The starting design, a 91-residue minibinder, lay with its first helix across the DUF4406 domain-containing protein of Longicatena caecimuris and its second helix beside a strand of that target.

Target sequence: MKIYIAGSVTYSCAYKIEFEDTVQRLKSLGCDVLNPVRSEVKGYKRRIDEGLKKLIQCDAIYLIRGYENSEDAKLELQYAKTVGLMIIYG

Starting design: MPKARKLSPKKREQLEKLLDFALEDQLDYAEEVLRMGDSPEARREIVKALRRAVRSYRNAGFELTEEDVEEKFGGFDPEIIRMLKEVVREQ

Modelled complex:
Amino acid sequence: MKIYIAGSVTYSCAYKIEFEDTVQRLKSLGCDVLNPVRSEVKGYKRRIDEGLKKLIQCDAIYLIRGYENSEDAKLELQYAKTVGLMIIYG
Amino acid sequence: MPKARKLSPKKREQLEKLLDFALEDQLDYAEEVLRMGDSPEARREIVKALRRAVRSYRNAGFELTEEDVEEKFGGFDPEIIRMLKEVVREQ
């Protein structure tokens, strides 16, 4: 399965570690994992468009705890609901 | 549940393992929260997290039962497992 991981950096200074641990564990289950577009990508619209391009390739969205604090993740979740992707709350 | 019933047996098995992983992660979180301080607020946060994880099963077309909880996750803190079983009964 191809999995898009969504979450928020505002949750913890250890955000990168948490994402990488989740990525490794999903890969150990045989999943292909796509990460969100980095927050440093200029322009909110461009960042969202690039993230959605990745998300549309996926079978499911995996929501890391605290995703509610991220506007990107909330929009990505709404997109996933609209197009009928599987939604997994981590 | 049209999409879930169309998955190949291999893909469905992979999805079940993924759902089990997601729930295990929530159970680990719940144990940490309870260990840091058992309060009504802490218990409400735990139940909220468990409800979201159980919803993932239903959204994917799986039914998680109390028997499944005991069989797959019975090694976790008994109080957390009791809370999870209550959440499963609500579904």
């Amino acid at each position: 399965m191809k999995i898009y991981i969504a979450g928020s950096v505002t949750y913890s200074c250890a955000y990168k570690i948490e994402f990488e641990d989740t990525v490794q564990r999903l890969k150990s289950l045989g999943c292909d994992v796509l990460n969100p577009v980095r927050s440093e990508v200029k322009g909110y619209k461009r960042r969202i468009d690039e993230g959605l391009k990745k998300l549309i390739q996926c079978d499911a969205i995996y929501l890391i705890r605290g995703y509610e604090n991220s506007e990107d993740a909330k929009l990505e979740l709404q997109y996933a609901k609209t197009v009928g992707l599987m939604i997994i709350y981590g | 549940m049209p999409k879930a019933r169309k998955l190949s047996p291999k893909k469905r098995e992979q999805l079940e393992k993924l759902l089990d992983f997601a729930l295990e992660d929530q159970l680990d979180y719940a144990e940490e929260v309870l260990r840091m301080g058992d309060s009504p607020e802490a218990r409400r946060e735990i139940v909220k997290a468990l409800r979201r994880a159980v919803r993932s099963y239903r959204n994917a077309g799986f039914e998680l039962t109390e028997e499944d909880v005991e069989e797959k996750f019975g090694g976790f803190d008994p109080e957390i497992i009791r809370m999870l079983k209550e959440v499963v009964r609500e579904q």

The binder's Leu15, Leu18, Leu19, Phe21 and Ala22 covered a largely hydrophobic target surface that included Met1, Ile3, Leu26, Tyr62, Met86 and Ile88. At its margins, the binder's Gln14, Gln26 and Ser56 hydrogen-bonded to the target backbone, while Lys11, Asp25 and Arg52 formed salt bridges.

All structures and outcomes described here were computed, not measured. Each design was compared with the template, the best design up to that point.

## Design 1: Leu7Met

The Leu7Met variant was predicted to bind about as well as the starting design, which remained the template. Leu7, in a binder loop, had rested against the target's Met86, whereas methionine only grazed it. The binder's Asp25 also lost its salt bridge to target Arg65, suggesting that neither contact was decisive.

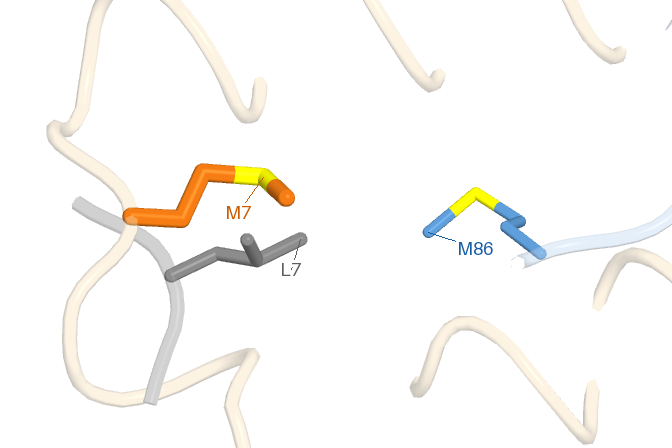
Leu7Met beside target Met86, with the old side chain gray, the new one orange and the target blue. Only one of the repeated predictions is pictured each time, with dashes for its possible hydrogen bonds; only those that persist from model to model count as bonds in the text.

## Design 2: Arg55Glu

By the model's reckoning, Arg55Glu made a stronger binder, and it became the template. Both side chains, on the second helix, merely brushed the target's Tyr89, and the salt bridges from binder Asp25 and Arg52 disappeared. The contacts did not explain the gain from this charge reversal.

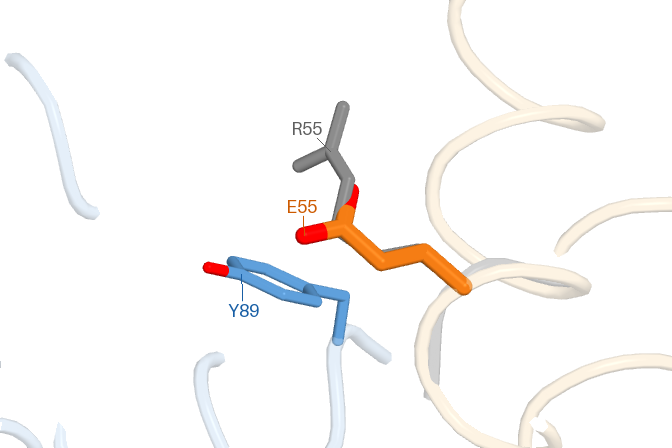
Arg55Glu near target Tyr89.

## Design 3: Leu18Ile

For Leu18Ile, binding was expected to be stronger, and the substitution was carried forward. This first-helix position kept its contacts with the target's Ile3, Leu26 and Tyr62 but exchanged Ile88 for Cys31. Elsewhere, binder Phe21 reached target Thr22, and binder Ala60 reached target Met86. Isoleucine has leucine's volume but branches nearer the backbone, a shape that may have suited this hydrophobic patch better.

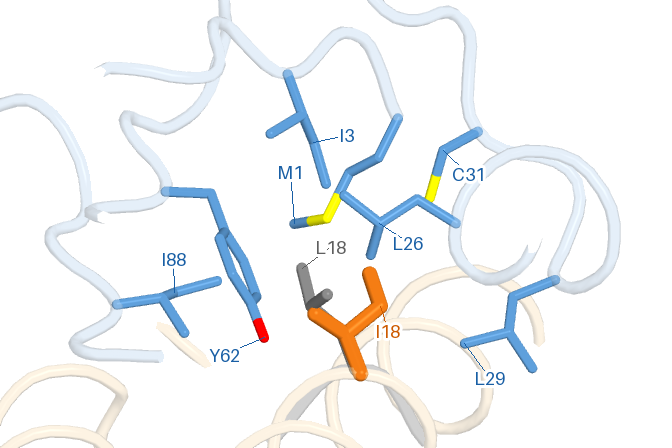
Leu18Ile among target Ile3, Leu26, Cys31, Tyr62 and Ile88.

## Design 4: Leu7Phe

Under Leu7Phe, predicted affinity hardly moved, and the template was retained. Leu7 had by now no steady target contact, while phenylalanine lay against the target's Met1, Asp59 and Met86, and binder Lys11 paired with that aspartate. Extra contact from this loop apparently counted for little.

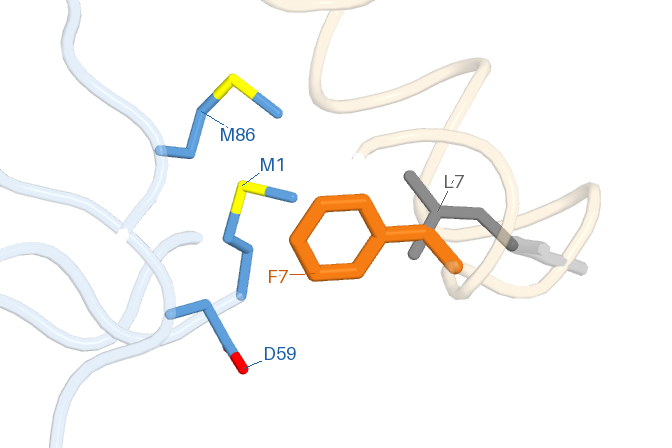
Leu7Phe with target Met1, Asp59 and Met86.

## Design 5: Gln14Asn/Gln26Thr

Gln14Asn/Gln26Thr diminished the computed affinity and was set aside. On the first helix, Gln14 had hydrogen-bonded to the target backbone at Met1, Leu29 and Gly30, and Gln26 to target Arg65 and the backbone of Gly90. The shorter replacements lost these bonds, probably for lack of reach, and binder Lys17 left target Leu29. The cost could not be assigned to either substitution alone.

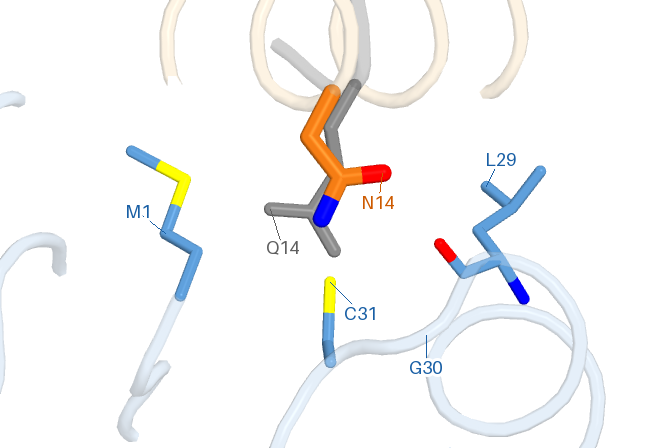
Gln14Asn facing target Met1, Leu29, Gly30 and Cys31.

## Design 6: Lys17Val

Lys17Val was a predicted loss for binding and was not kept. Valine, like lysine, touched the target's Leu29, but the contacts that binder Phe21 and Ala60 had gained in design 3 vanished as others formed, including binder Leu15 with target Ile88. A short, branched residue, less favorable in a helix, may have shifted how the first helix sat.

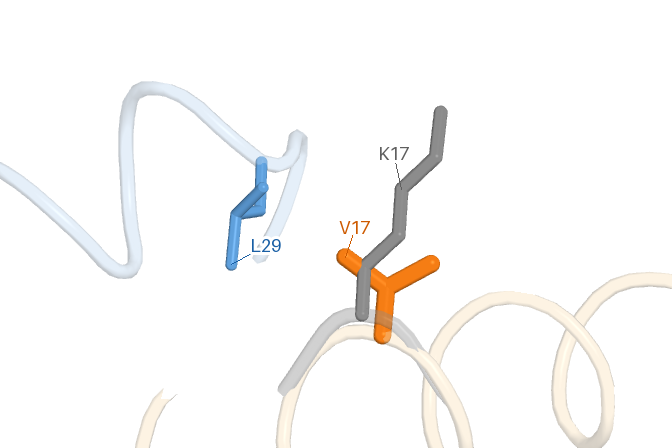
Lys17Val against target Leu29.

## Design 7: Leu7Met

Tried on the newer template, the Leu7Met variant was again predicted to bind about equally well and was not adopted. Methionine met the target's Met1, where leucine had no steady partner. As with phenylalanine, a new loop contact brought no evident benefit.

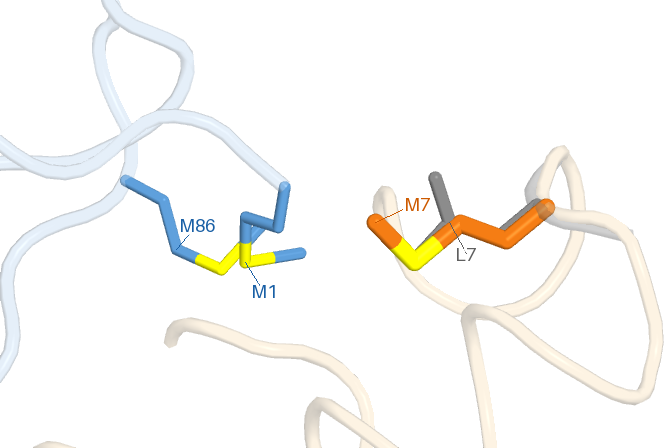
Leu7Met near target Met1 and Met86.

## Design 8: Lys17Thr/Ala60Arg

In the model, Lys17Thr/Ala60Arg was a far weaker binder than the template and was discarded. Thr17 still touched the target's Leu29, and Arg60, on the second helix, still touched its Met86, so lost contacts were not the explanation. Threonine branches like the unfavorable valine, and arginine put a bulky charge beside a hydrophobic residue. Either or both could have been responsible.

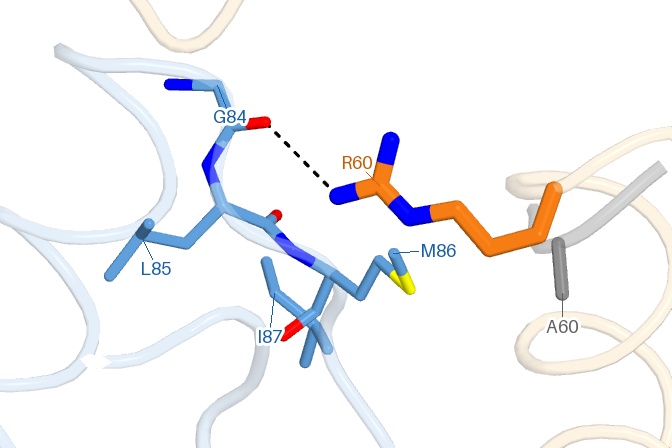
Ala60Arg beside target Gly84, Leu85, Met86 and Ile87.

## Design 9: Asp25Asn/Arg52Leu

With Asp25Asn/Arg52Leu, binding was expected to strengthen, and the pair entered the template. Binder Asp25 had made a backbone-mediated hydrogen bond with target Arg65, whereas Asn25 bonded to target Tyr62. Leu52 lay against target Tyr89, as arginine had. The binder's Gln26 gained a bond to the Tyr89 backbone, and its Lys3 met target Met86 as its Ala60 withdrew. Neutral residues may have been easier to bury than charges without salt bridges, although neither substitution was tested alone.

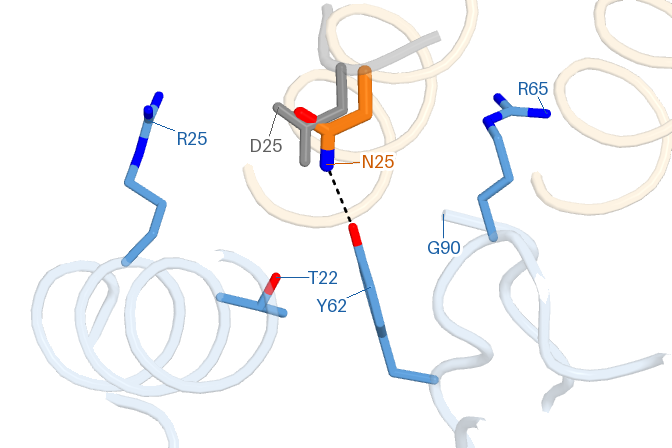
Asp25Asn among target Arg25, Tyr62 and Arg65.

## Design 10: Leu34Tyr

Under Leu34Tyr, the modelled affinity stayed about level, and the template stood. Neither residue, far along the first helix, made steady contact with the target, so the added ring and hydroxyl presumably had nothing to recognize.

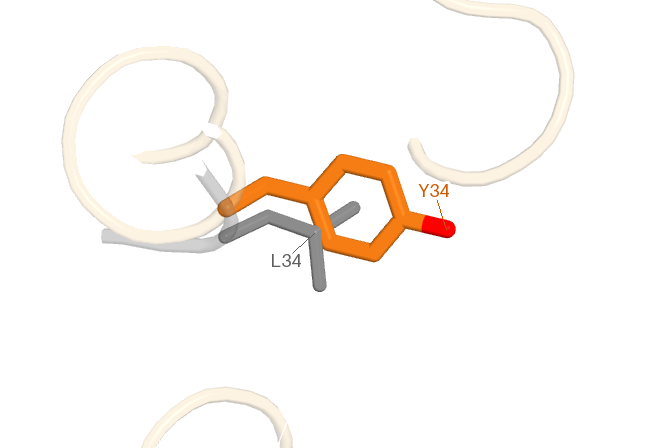
Leu34Tyr, with no target residue close enough to be drawn.

## Design 11: Phe21Tyr

Phe21Tyr left predicted affinity essentially intact and was not carried forward. Tyrosine preserved the first helix's contacts with target Thr22, Arg25 and Tyr62 but lost Leu26. This partly polar site seemed to accommodate a hydroxyl without rewarding it.

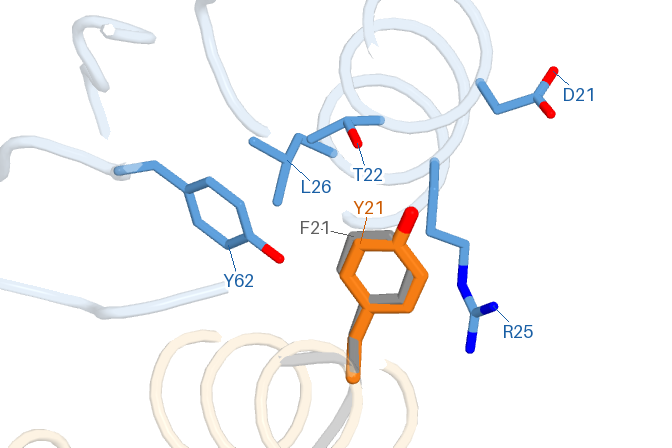
Phe21Tyr with target Thr22, Arg25, Leu26 and Tyr62.

## Design 12: Lys3Gln

Lys3Gln made little difference to computed binding, and lysine was retained. From the binder's N-terminal loop, Lys3 had hydrogen-bonded to the target backbone at Gly84 and Leu85 and leaned on Met86. Glutamine made no steady contact, implying that these peripheral interactions were dispensable.

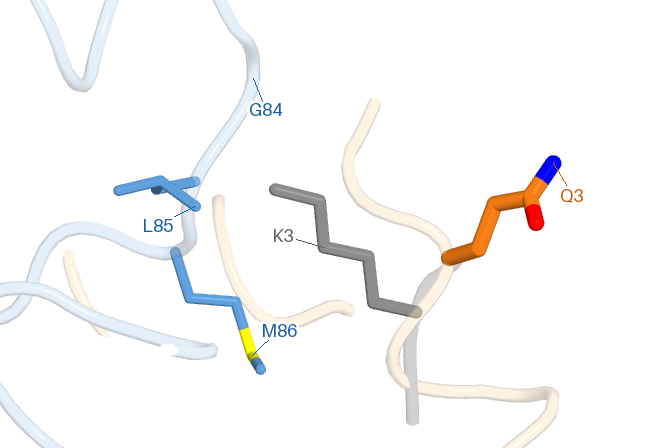
Lys3Gln near target Gly84, Leu85 and Met86.

## Design 13: Ile18Trp

The Ile18Trp variant was predicted to bind far worse and was dropped. Tryptophan kept the target's Ile3 and Cys31, lost its Leu26, and spread to its Met1, Ala60 and Ile88. Meanwhile, target Met1 lost its hydrogen bond with binder Gln14 and its contact with binder Leu15. The large ring probably crowded the site and displaced these neighbors.

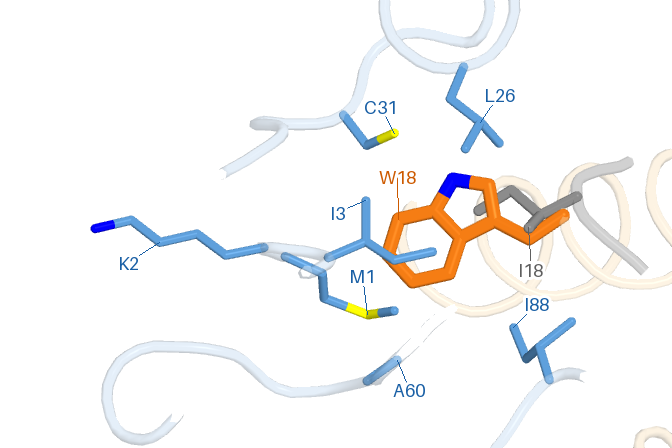
Ile18Trp among target Met1, Ile3, Leu26, Cys31, Ala60 and Ile88.

## Design 14: Ser56Met

By the model's estimate, Ser56Met was as good a binder as the template, which stayed unchanged. Serine, on the second helix, had touched target Ile88 and hydrogen-bonded to the backbone of Tyr89. Methionine gave up the bond but lay against both residues, so nonpolar contact may have compensated.

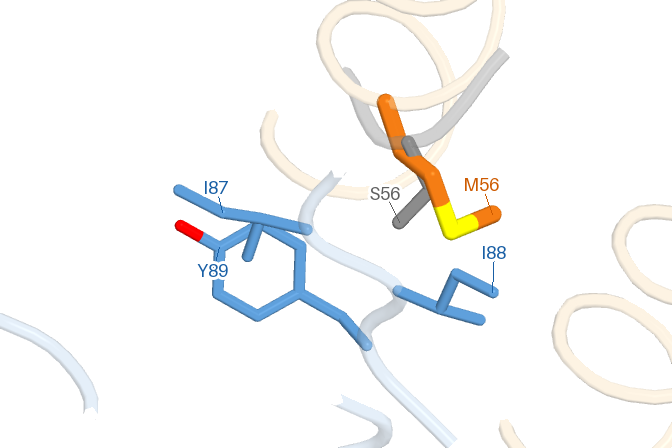
Ser56Met along target Ile87, Ile88 and Tyr89.

## Design 15: Leu19Asp

For Leu19Asp, binding was expected to be weaker, and leucine was kept. Leu19 had covered the target's Ile88 from the first helix, but aspartate scarcely reached it, although binder Ile18 now made contact there. A short, charged side chain was probably a poor partner for this hydrophobic strand residue.

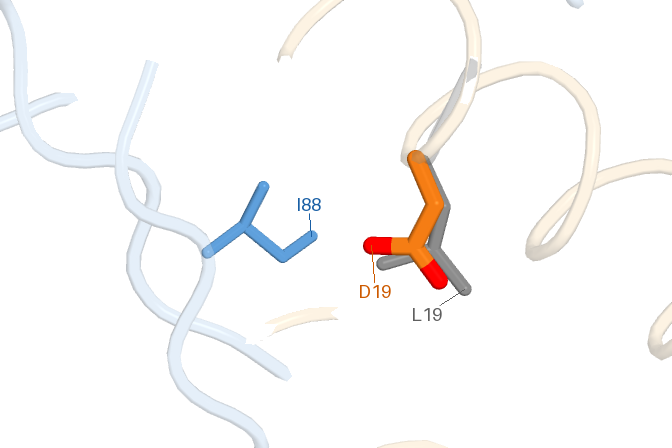
Leu19Asp opposite target Ile88.

## Design 16: Gln14Glu/Ile18Leu

Under Gln14Glu/Ile18Leu, predicted affinity fell, and neither substitution was retained. Glu14 kept the backbone bond to target Met1 but lost those to Leu29 and Gly30, plausibly because a carboxylate cannot donate hydrogen bonds to carbonyls. Leu18 traded target Cys31 for Tyr62 and Ile88. Leucine had already fared worse than isoleucine in design 3, so glutamate could not be assigned the whole loss.

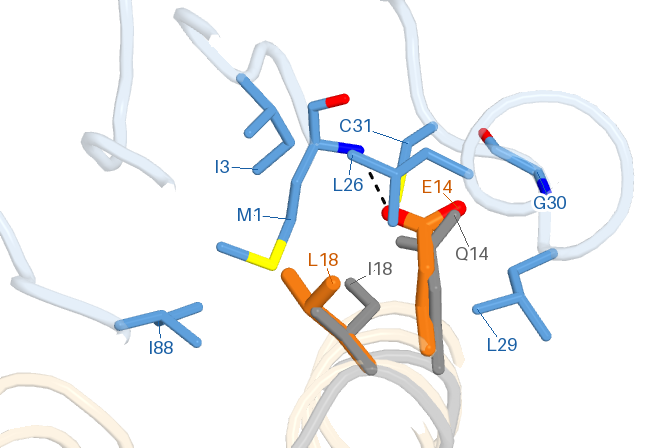
Gln14Glu/Ile18Leu with target Met1, Ile3, Leu26, Leu29, Gly30, Cys31 and Ile88.

## Design 17: Phe21Met

Phe21Met left the modelled affinity about the same and was not adopted. Methionine reproduced phenylalanine's contacts with target Thr22, Arg25, Leu26 and Tyr62, while binder Asn25 gained a hydrogen bond to target Arg25. The position evidently did not require an aromatic ring.

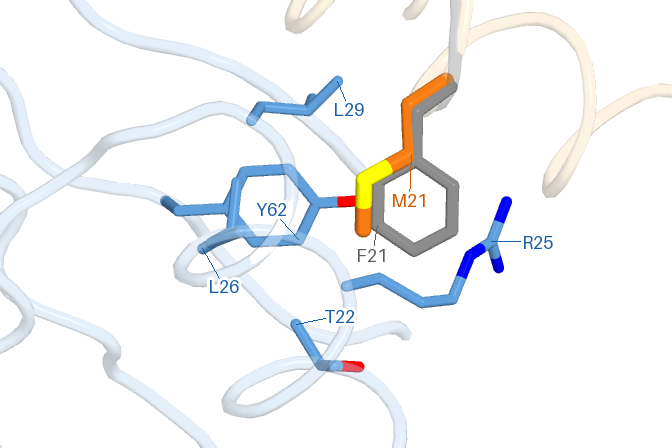
Phe21Met with target Thr22, Arg25, Leu26 and Tyr62.

## What the predictions favored

The best design was design 9, carrying Leu18Ile/Asp25Asn/Arg52Leu/Arg55Glu. It was predicted to bind far better than the starting design, and its interface was modelled with confidence.

Final design: MPKARKLSPKKREQLEKILDFALENQLDYAEEVLRMGDSPEARREIVKALRLAVESYRNAGFELTEEDVEEKFGGFDPEIIRMLKEVVREQ

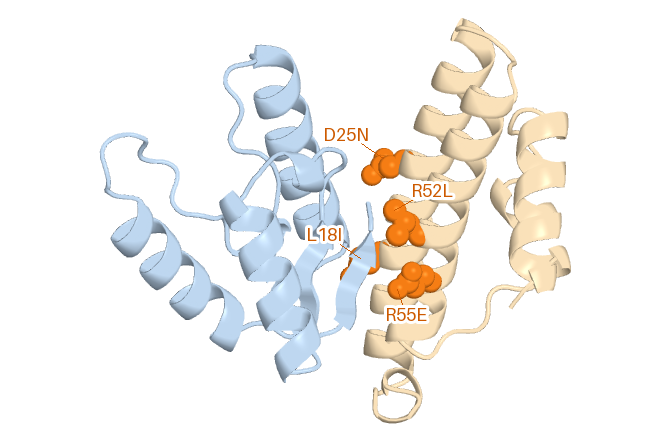
The final complex, with the target pale blue, the binder pale orange and the side chains that differ from the start as orange spheres.

The predictions favored a first helix closely fitted to the target's hydrophobic surface, with Ile18 against target Ile3, Leu26 and Cys31, and Leu19 over target Ile88. Binder position 21 accepted phenylalanine, tyrosine or methionine. Around this core, they favored keeping the binder's Lys17 and the long amides Gln14 and Gln26, which reached the target backbone, although the glutamines were changed only in paired substitutions. The neutral binder pair Asn25 and Leu52, facing target Tyr62 and Tyr89, was preferred, as was Glu55 for reasons that remained unclear.

Binder positions 3, 7, 34 and 56 tolerated the changes tried, and extra contact alone did not ensure a gain. The predictions argued against tryptophan at binder position 18, aspartate at 19, valine at 17, Thr17 together with Arg60, and shortening both glutamines.